A minibinder against a PIN domain-containing protein from Halobacteria

Near the middle of this site, where a target strand runs out into a loop, sits a tyrosine that a binder can meet in two ways: through its ring and through its backbone. The target is a PIN domain-containing protein from Halobacteria, and the sequence shown may be only one domain of it.

Target sequence: MMSIMNRLERLSKVDHGQLPNFHITDHVLAETLNLILNKGNHQKATQTMDLLIKGSHFQLQHTPKTDFNSTQALFRRYSYLSFIDATIVAYMQRTGIEYLYSFDDDFDSMEGVTRINSAIDPR

Starting binder sequence: MTKEQEEFVKAVFDDKVTKEEFIKAFEKGLEKEKEAVKKSGISGNIILSLPALLYLLKKLLEELKN

Backbone model:
């Protein structure tokens, strides 16, 4: 027999079905796997690759050729951007993704980027 | 390399944790992080910087220790 509390729990679970989608670029994936390869081993790197690619929790985004020009322009313009961060911003600009999960407050001055840095401090 | 990165890599070497257990623990930790972000009022598409991805992978280490 479904109670009022069970109905509220089911509605809460529907709200959980709207969890944020986490995106990673192929460059972020590559740097992560290279780090694990260098500090761990090949088996750990392939296990992590499978986790990041085969799981439903991440969307892997390939960087198209059209992002290369934007990436280069961003890297030239902003002295604090790494090249990998420039690819992320180029991707955001092309796709319209607004939110960047980052601990680098240099992004707070960047147009089109709304930085989040944790669930505890969601400014 | 951060301490969190090193702890994550070390946990993957741990013979006590099968590949299936590793994947399940990571997915559970990631779901908790998504719930926390949703509670802050943010949903939809979020792209991760490299440090943010490594932070989330560290969360897996914390789940494995419990």
């Amino acid at each position: 027999m479904m109670s009022i509390m069970n109905r509220l729990e089911r509605l809460s679970k529907v709200d959980h079905g709207q969890l944020p989608n986490f995106h990673i670029t192929d460059h972020v994936l590559a740097e992560t796997l290279n780090l694990i390869l260098n500090k761990g081993n090949h088996q750990k790197a392939t296990q992590t690759m499978d986790l990041l690619i085969k799981g439903s929790h991440f969307q892997l985004q390939h960087t198209p050729k059209t992002d290369f020009n934007s990436t280069q322009a961003l890297f030239r313009r902003y002295s604090y951007l790494s090249f990998i961060d420039a690819t992320i911003v180029a991707y955001m600009q092309r796709t319209g993704i607004e939110y960047l999960y980052s601990f680098d407050d240099d992004f707070d001055s960047m147009e089109g980027v709304t930085r989040i840095n944790s669930a505890i401090d969601p400014r | 390399m951060t301490k969190e990165q090193e702890e994550f890599v070390k946990a993957v070497f741990d013979d006590k944790v099968t590949k299936e257990e590793f994947i399940k623990a990571f997915e559970k930790g990631l779901e908790k992080e998504k719930e926390a972000v949703k509670k802050s009022g943010i949903s939809g598409n979020i792209i991760l910087s490299l440090p943010a991805l490594l932070y989330l992978l560290k969360k897996l280490l914390e789940e494995l220790k419990n």

That tyrosine is Tyr101 of the target. In the starting model, the binder's one strand, residues 45 to 48, lies between two target strands, pairing with Asn21 and His23 on one side and with Tyr99 and Tyr101 on the other. Glu33, on the binder's second helix, adds a hydrogen bond to Tyr101. Around this core, the target offers greasy and aromatic side chains (Phe22, Leu51, Phe58, Ile116), and further out a patch with Lys39 and Lys44, which faces the binder's first helix.

Each round below made two changes to the reference, meaning the best design so far, and a design that did better became the next reference. All changes are in the binder. The structures are computed models, and every shift in binding was predicted, not measured.

Round 1 made the changes I46V and L48F, both in the binder's strand. Ile46 touched the target's Pro20, Phe22, Tyr99, Tyr101 and Ile116, while Leu48 touched Phe22, Ile24, Phe58 and Tyr101. Both also made backbone hydrogen bonds to the neighboring target strand. After I46V and L48F, the binder was predicted to bind tighter, and both changes were carried into the reference. Val46 let go of Pro20 and Phe48 let go of Ile24, but the other contacts and the strand pairing held. An aromatic ring at 48 probably suits a spot lined by Phe22, Phe58 and Tyr101, though the two changes were not tested apart.

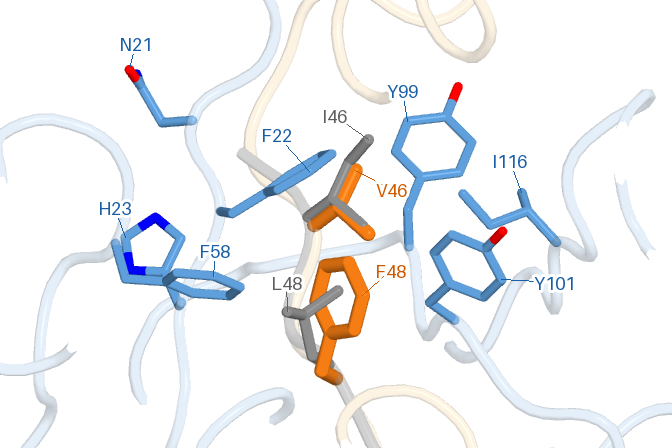
Close-up of I46V and L48F near the target's Asn21, Phe22, His23, Phe58, Tyr99, Tyr101 and Ile116, with old side chains in gray, new ones in orange and target residues in blue. In every panel, a dashed line is a polar contact in that particular model; the discussion ignores those that don't recur across predictions.

Round 2 made the changes F48I and P51F. Phe48 sat against the target's Phe22, Phe58 and Tyr101, and Pro51, at the start of the third helix, only grazed Phe103. The F48I and P51F variant showed much reduced predicted binding to the target, so the reference stayed as it was. Ile48 kept the same partners, while Phe51 found no lasting contact. Several first-helix contacts with Leu35 and Ile36 also disappeared. Losing the ring at 48 may have hurt, but the contacts alone do not account for so large a drop.

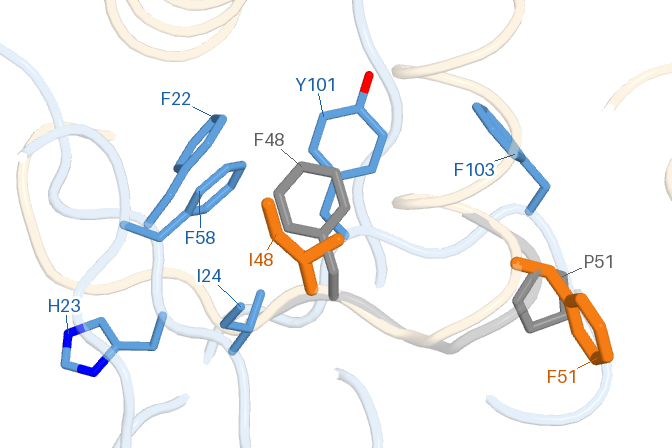
Close-up of F48I and P51F near the target's Phe22, His23, Ile24, Phe58, Tyr101 and Phe103.

Round 3 made the changes E27I and A36L, both on the second helix. Glu27 had a glancing contact with the target's His57, and Ala36 had no steady contact. Variant E27I and A36L was predicted to be affinity-preserving, and the reference was kept. Ile27 settled more firmly against His57, but the binder's Lys34 lost its own contact there, and Leu36 did no more than brush Ala119. The gain and the loss at His57 may have roughly canceled.

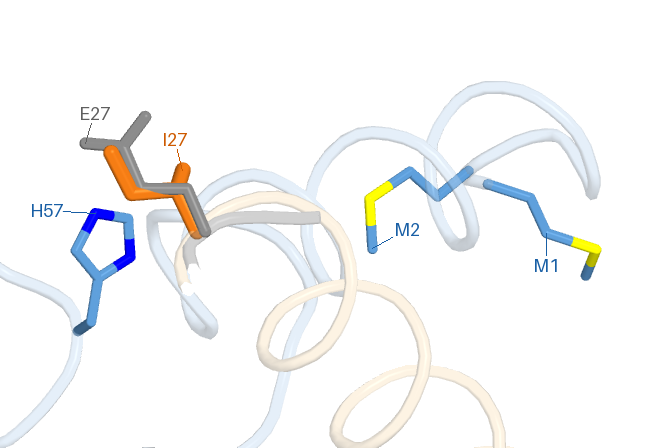
Close-up of E27I near the target's Met1, Met2 and His57.

Round 4 made the changes L56F and E63D, both on the third helix. Leu56 rested on the target's Phe58, and Glu63 touched nothing on the target. With L56F and E63D under evaluation, the resulting binder was predicted to be a tighter one than the reference, and both changes were carried forward. Phe56 still rested on Phe58. Nearby, the binder's Phe26 gained His57, while Lys34 lost its contact and hydrogen bond there. A ring at 56 plausibly suits the ring of Phe58. E63D keeps the charge and lies away from the interface, so it seems the lesser contributor, but the pair was not separated.

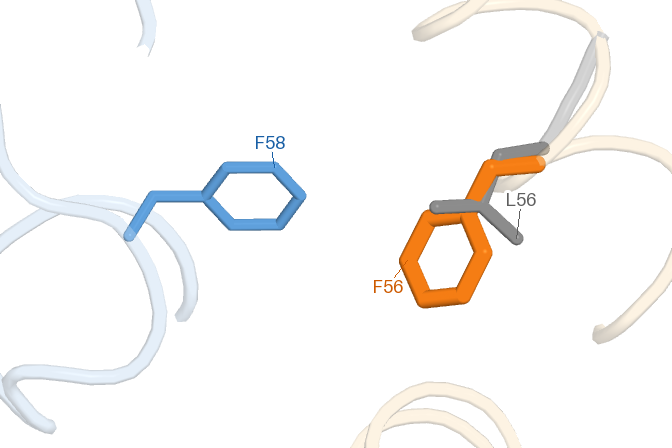
Close-up of L56F near the target's Phe58.

Round 5 made the changes E33K and V46P. Glu33 touched the target's Phe22 and Tyr101 and hydrogen-bonded to Tyr101. Val46 touched Phe22, Tyr99 and Ile116 and paired through its backbone with Asn21 and His23. For E33K and V46P, the predicted change in binding was a large decrease, and neither was kept. Lys33 turned to Ala119 and Ile120, hydrogen-bonding to their backbones and giving up Tyr101. Pro46 kept its greasy contacts but lost the backbone bond with Asn21. Proline's backbone cannot take part in strand pairing as fully as other residues can, which probably mattered here.

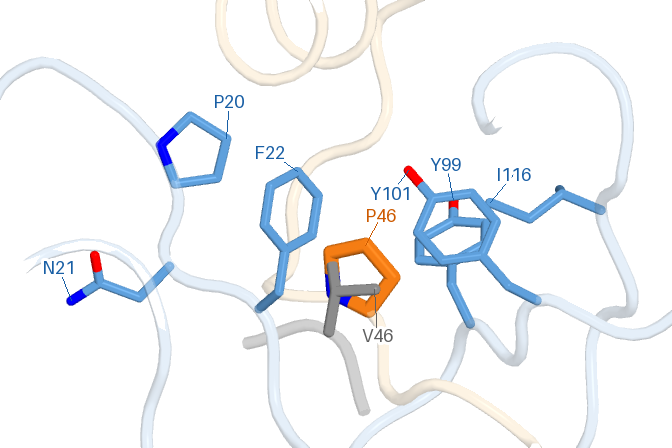
Close-up of V46P near the target's Pro20, Asn21, Phe22, Tyr99, Tyr101 and Ile116.

Round 6 made the changes F22I and I47Y. Phe22, on the binder's second helix, touched the target's Gln47, Thr48 and Leu51. Ile47, in the strand, touched His23, Ile88, Met92, Ile97 and Leu100, with backbone bonds to Tyr99 and Tyr101. Introduced into the binder, F22I and I47Y gave a predicted affinity that was badly compromised, and the reference stood. Ile22 kept only Leu51. Tyr47 held its backbone bonds, reached Ile24, Val28 and Tyr91, and hydrogen-bonded to Thr25, yet this richer set of contacts came with a poorer prediction. Tyrosine may simply be too large for the space isoleucine filled, though the contacts cannot show that.

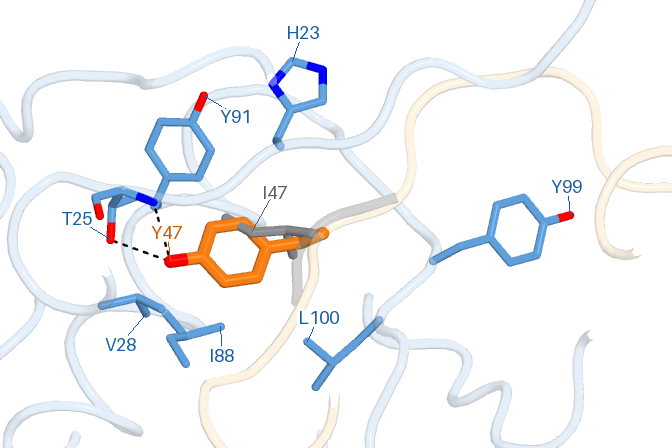
Close-up of I47Y near the target's His23, Thr25, Val28, Ile88, Tyr91, Tyr99 and Leu100.

Round 7 made the changes I42G and F56T. Ile42, in the loop before the strand, touched the target's Tyr99 and Ile116, and Phe56 rested on Phe58. After I42G and F56T, the binder was expected to bind far more loosely, and the reference was unchanged. Gly42 had only faint contact with the same two residues, and Thr56 left Phe58 for a marginal touch on Tyr101. Both positions lost greasy bulk, a likely reason for the drop, though their shares cannot be told apart.

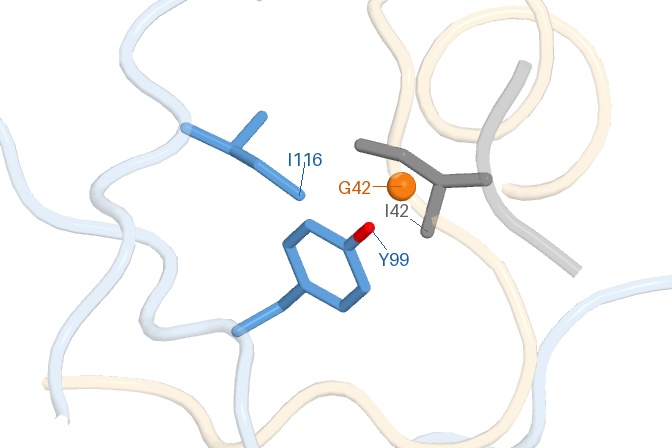
Close-up of I42G near the target's Tyr99 and Ile116.

Round 8 made the changes F26K and K32V on the second helix. Phe26 touched the target's Leu51, Leu52, His57 and Phe58, and Lys32 had no steady contact. The F26K and K32V variant showed strongly reduced predicted binding to the target, and the reference remained. Lys26 stayed on Leu51 and hydrogen-bonded to the backbones of Leu51 and Lys54, but lost Leu52, His57 and Phe58. Val32 picked up Leu8. A charged side chain is probably a poor substitute for a ring in such a greasy setting.

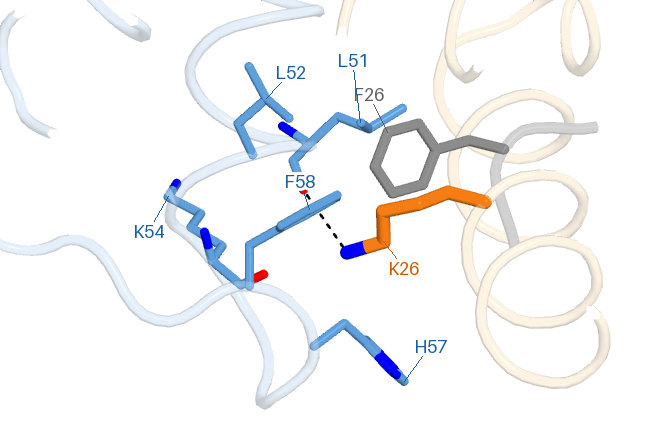
Close-up of F26K near the target's Leu51, Leu52, Lys54, His57 and Phe58.

Round 9 made the changes F26I and E27S. Phe26 had the same four partners as before, and Glu27 sat on the target's His57. Variant F26I and E27S was predicted to be strongly affinity-lowering, and it was set aside. Ile26 kept Leu51 alone, while Ser27 still touched His57. Isoleucine is greasy but smaller than phenylalanine, so size at 26 seems to matter as well as greasiness.

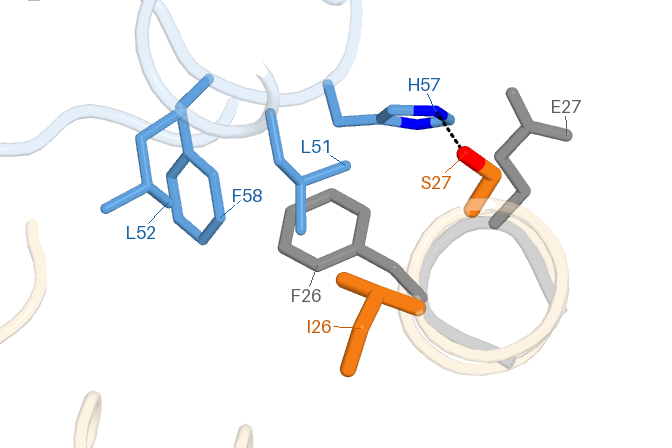
Close-up of F26I and E27S near the target's Leu51, Leu52, His57 and Phe58.

Round 10 made the changes F26E and K38H. Phe26 again spanned the target's Leu51, Leu52, His57 and Phe58. Lys38, further along the same helix, touched Leu19 and hydrogen-bonded to the backbone of Gly17. With F26E and K38H under evaluation, the resulting binder was predicted to be a much looser one than the reference, which therefore stayed. Glu26 kept only Leu51, and His38 kept Leu19 but lost the bond to Gly17. Placing a negative charge among greasy residues is the likelier cause, though the loss at 38 may have added to it.

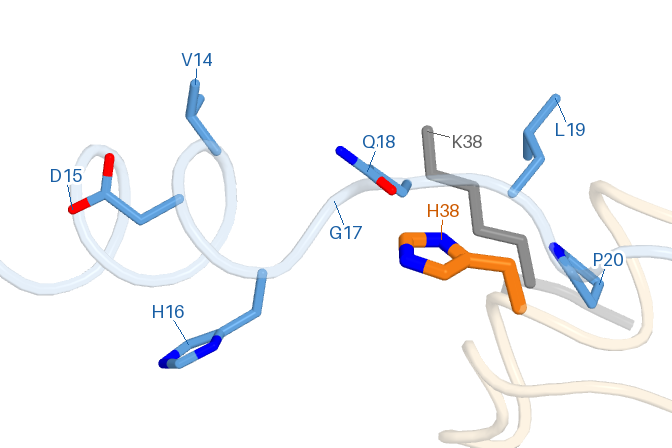
Close-up of K38H near the target's Val14, Asp15, His16, Gly17, Gln18, Leu19 and Pro20.

Round 11 made the changes I23D and L50V. Ile23, on the second helix, touched the target's Leu51, and Leu50, at the start of the third, touched Val28, Glu31 and Thr32. For I23D and L50V, the predicted change in binding was close to none, and the reference was kept. Asp23 stayed beside Leu51, and the shorter Val50 gave up only Thr32. Position 23 may lie near enough to the edge to put up with a charge, although one change could be masking the other.

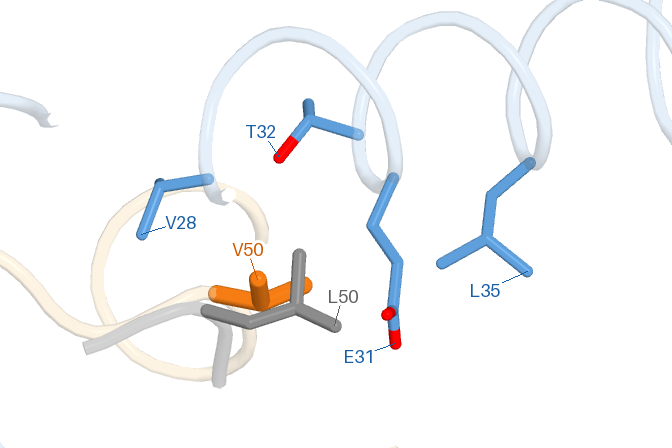
Close-up of L50V near the target's Val28, Glu31, Thr32 and Leu35.

Round 12 made the changes F13L and K16S. Phe13, at the end of the first helix, touched the target's Lys39 and Gly40, and Lys16, in the loop that follows, had no steady contact. Introduced into the binder, F13L and K16S gave a predicted affinity that was improved, and both joined the reference. Leu13 kept Lys39, gained Asn41 and Lys44, and released Gly40. Removing a positive charge close to a lysine-bearing patch may also have helped, but nothing here separates the two changes.

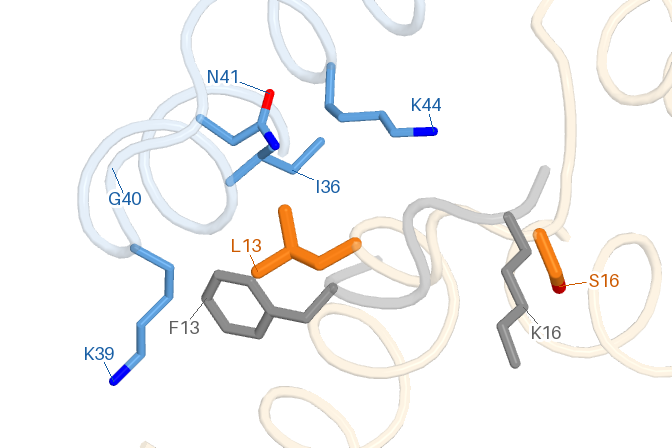
Close-up of F13L and K16S near the target's Ile36, Lys39, Gly40, Asn41 and Lys44.

Round 13 made the changes F48R and L50A. Phe48 touched the target's Phe22, Phe58 and Tyr101, and Leu50 touched Val28 and Glu31. After F48R and L50A, the binder was predicted to bind much more loosely, and the reference held. Arg48 kept its backbone bond with His23 and formed a salt bridge with Asp85, but it left all three aromatic partners. Ala50 touched only Leu52. The new salt bridge probably did not repay the lost aromatic contacts, and the trimmed side chain at 50 may have cost something too.

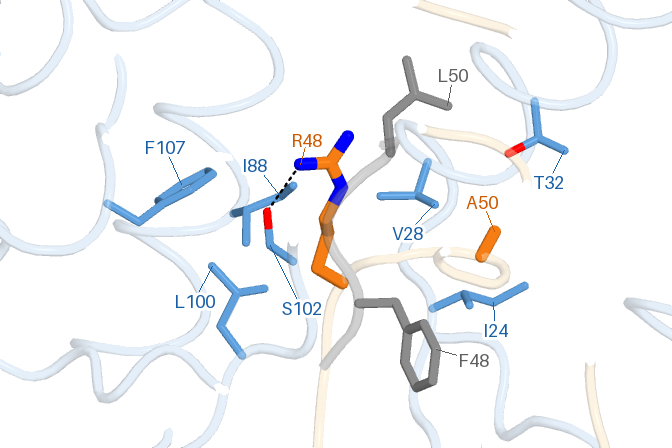
Close-up of F48R and L50A near the target's Ile24, Val28, Thr32, Ile88, Leu100, Ser102 and Phe107.

Round 14 made the changes A52Q and L60I, both on the third helix. Ala52 touched the target's Tyr101, and Leu60 touched nothing on the target. The A52Q and L60I variant showed essentially unchanged predicted binding to the target, so the reference was retained. Gln52 kept Tyr101 and added Phe103, while elsewhere the binder's Lys38 lost Gly17 and Phe56 lost Phe58. The longer side chain seems to be tolerated, its small gain perhaps offset by those losses.

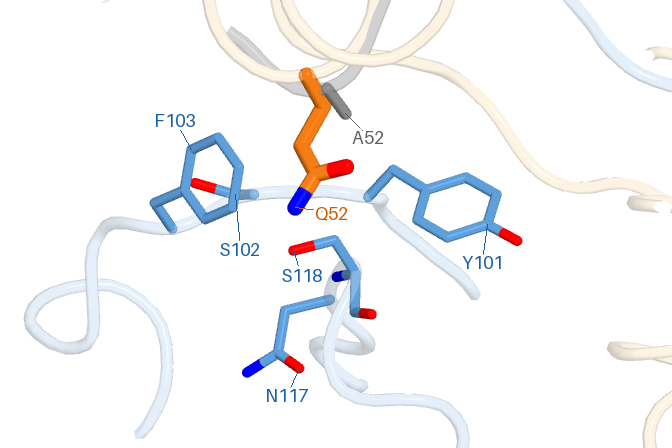
Close-up of A52Q near the target's Tyr101, Ser102, Phe103, Asn117 and Ser118.

Round 15 made the changes D14P and S43K, both in loops. Asp14 lay at the margin of contact with the target's Lys44, and Ser43 at the margin with Gln18, Leu19 and Pro20. Variant D14P and S43K was predicted to be affinity-lowering, and the reference stayed in place. Pro14 had no steady contact, and Lys43 still only skimmed Leu19 and Pro20. Nearby, the backbone of the binder's Val17 lost its hydrogen bond to Lys44. Giving up a negative charge near that lysine is a plausible cause.

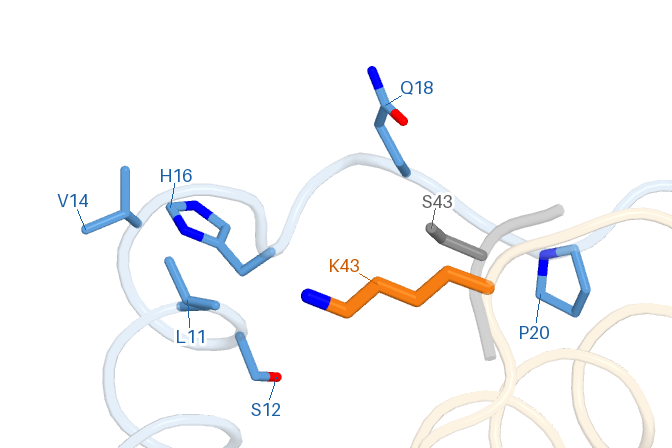
Close-up of S43K near the target's Leu11, Ser12, Val14, His16, Gln18 and Pro20.

Round 16 made the changes E4N and K19Y. Glu4, on the first helix, had no steady contact, and Lys19, at the start of the second, touched the target's Gln47. With E4N and K19Y under evaluation, the resulting binder was predicted to be a tighter one than the reference, and both changes were kept. Tyr19 stayed on Gln47 and added a side-chain hydrogen bond to its backbone. Tyrosine brings both a ring and a polar hydroxyl, which may suit this spot, though the share owed to E4N is unknown.

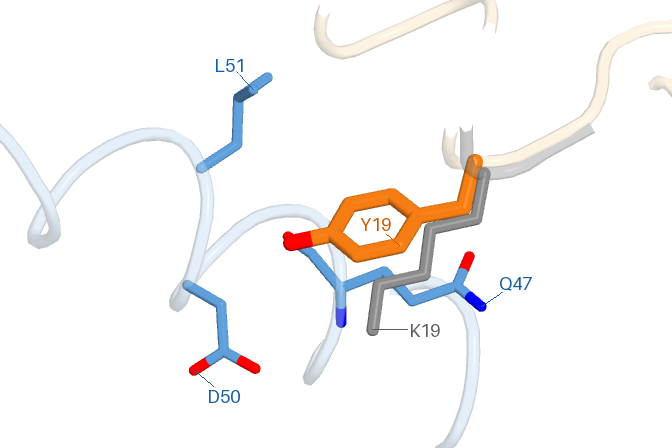
Close-up of K19Y near the target's Gln47, Asp50 and Leu51.

That design is the best of the whole run. It carries I46V, L48F, L56F, E63D, F13L, K16S, E4N and K19Y, and it is predicted to bind far better than the start. Its interface is modeled with confidence, but whether it binds in reality is unknown.

Final binder sequence: MTKNQEEFVKAVLDDSVTYEEFIKAFEKGLEKEKEAVKKSGISGNVIFSLPALLYFLKKLLEDLKN

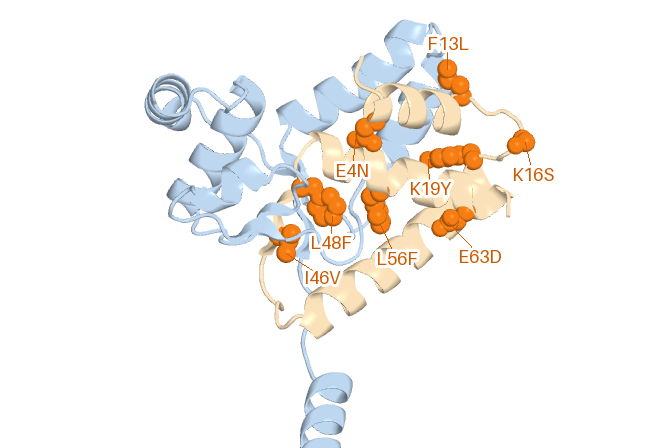
The whole final complex, with the target in pale blue, the binder in pale orange and the side chains that differ from the start as orange spheres.

What does this target want from a binder? Above all, the predictions favor a strand that pairs with both of its neighbors, carrying a small greasy residue at 46, isoleucine at 47 and phenylalanine at 48. Proline at 46, tyrosine at 47, and isoleucine or arginine at 48 all appeared in designs predicted to be much weaker, each alongside another change.

The clearest single lesson is at 26. Lysine, isoleucine and glutamate each replaced phenylalanine there, each with a different companion change, and all three designs were predicted to fall far behind. A large aromatic side chain is favored where Leu51, Leu52, His57 and Phe58 meet. Phenylalanine also looks preferable to leucine or threonine at 56, against Phe58, and a greasy residue looks preferable to glycine at 42, against Tyr99 and Ile116.

Polar groups appear to help where they have a definite partner: glutamate at 33 for Tyr101, tyrosine at 19 for Gln47, and perhaps an acid at 14 near Lys44. Leucine at 13 seems to suit the lysine patch. Positions 23, 27, 36 and 52 look more forgiving, as does a modest trim at 50. What the predictions advise against is putting charge or too little bulk into the greasy center, or proline into the paired strand. Since the changes came in pairs, most of these preferences remain inferences that single changes would need to test.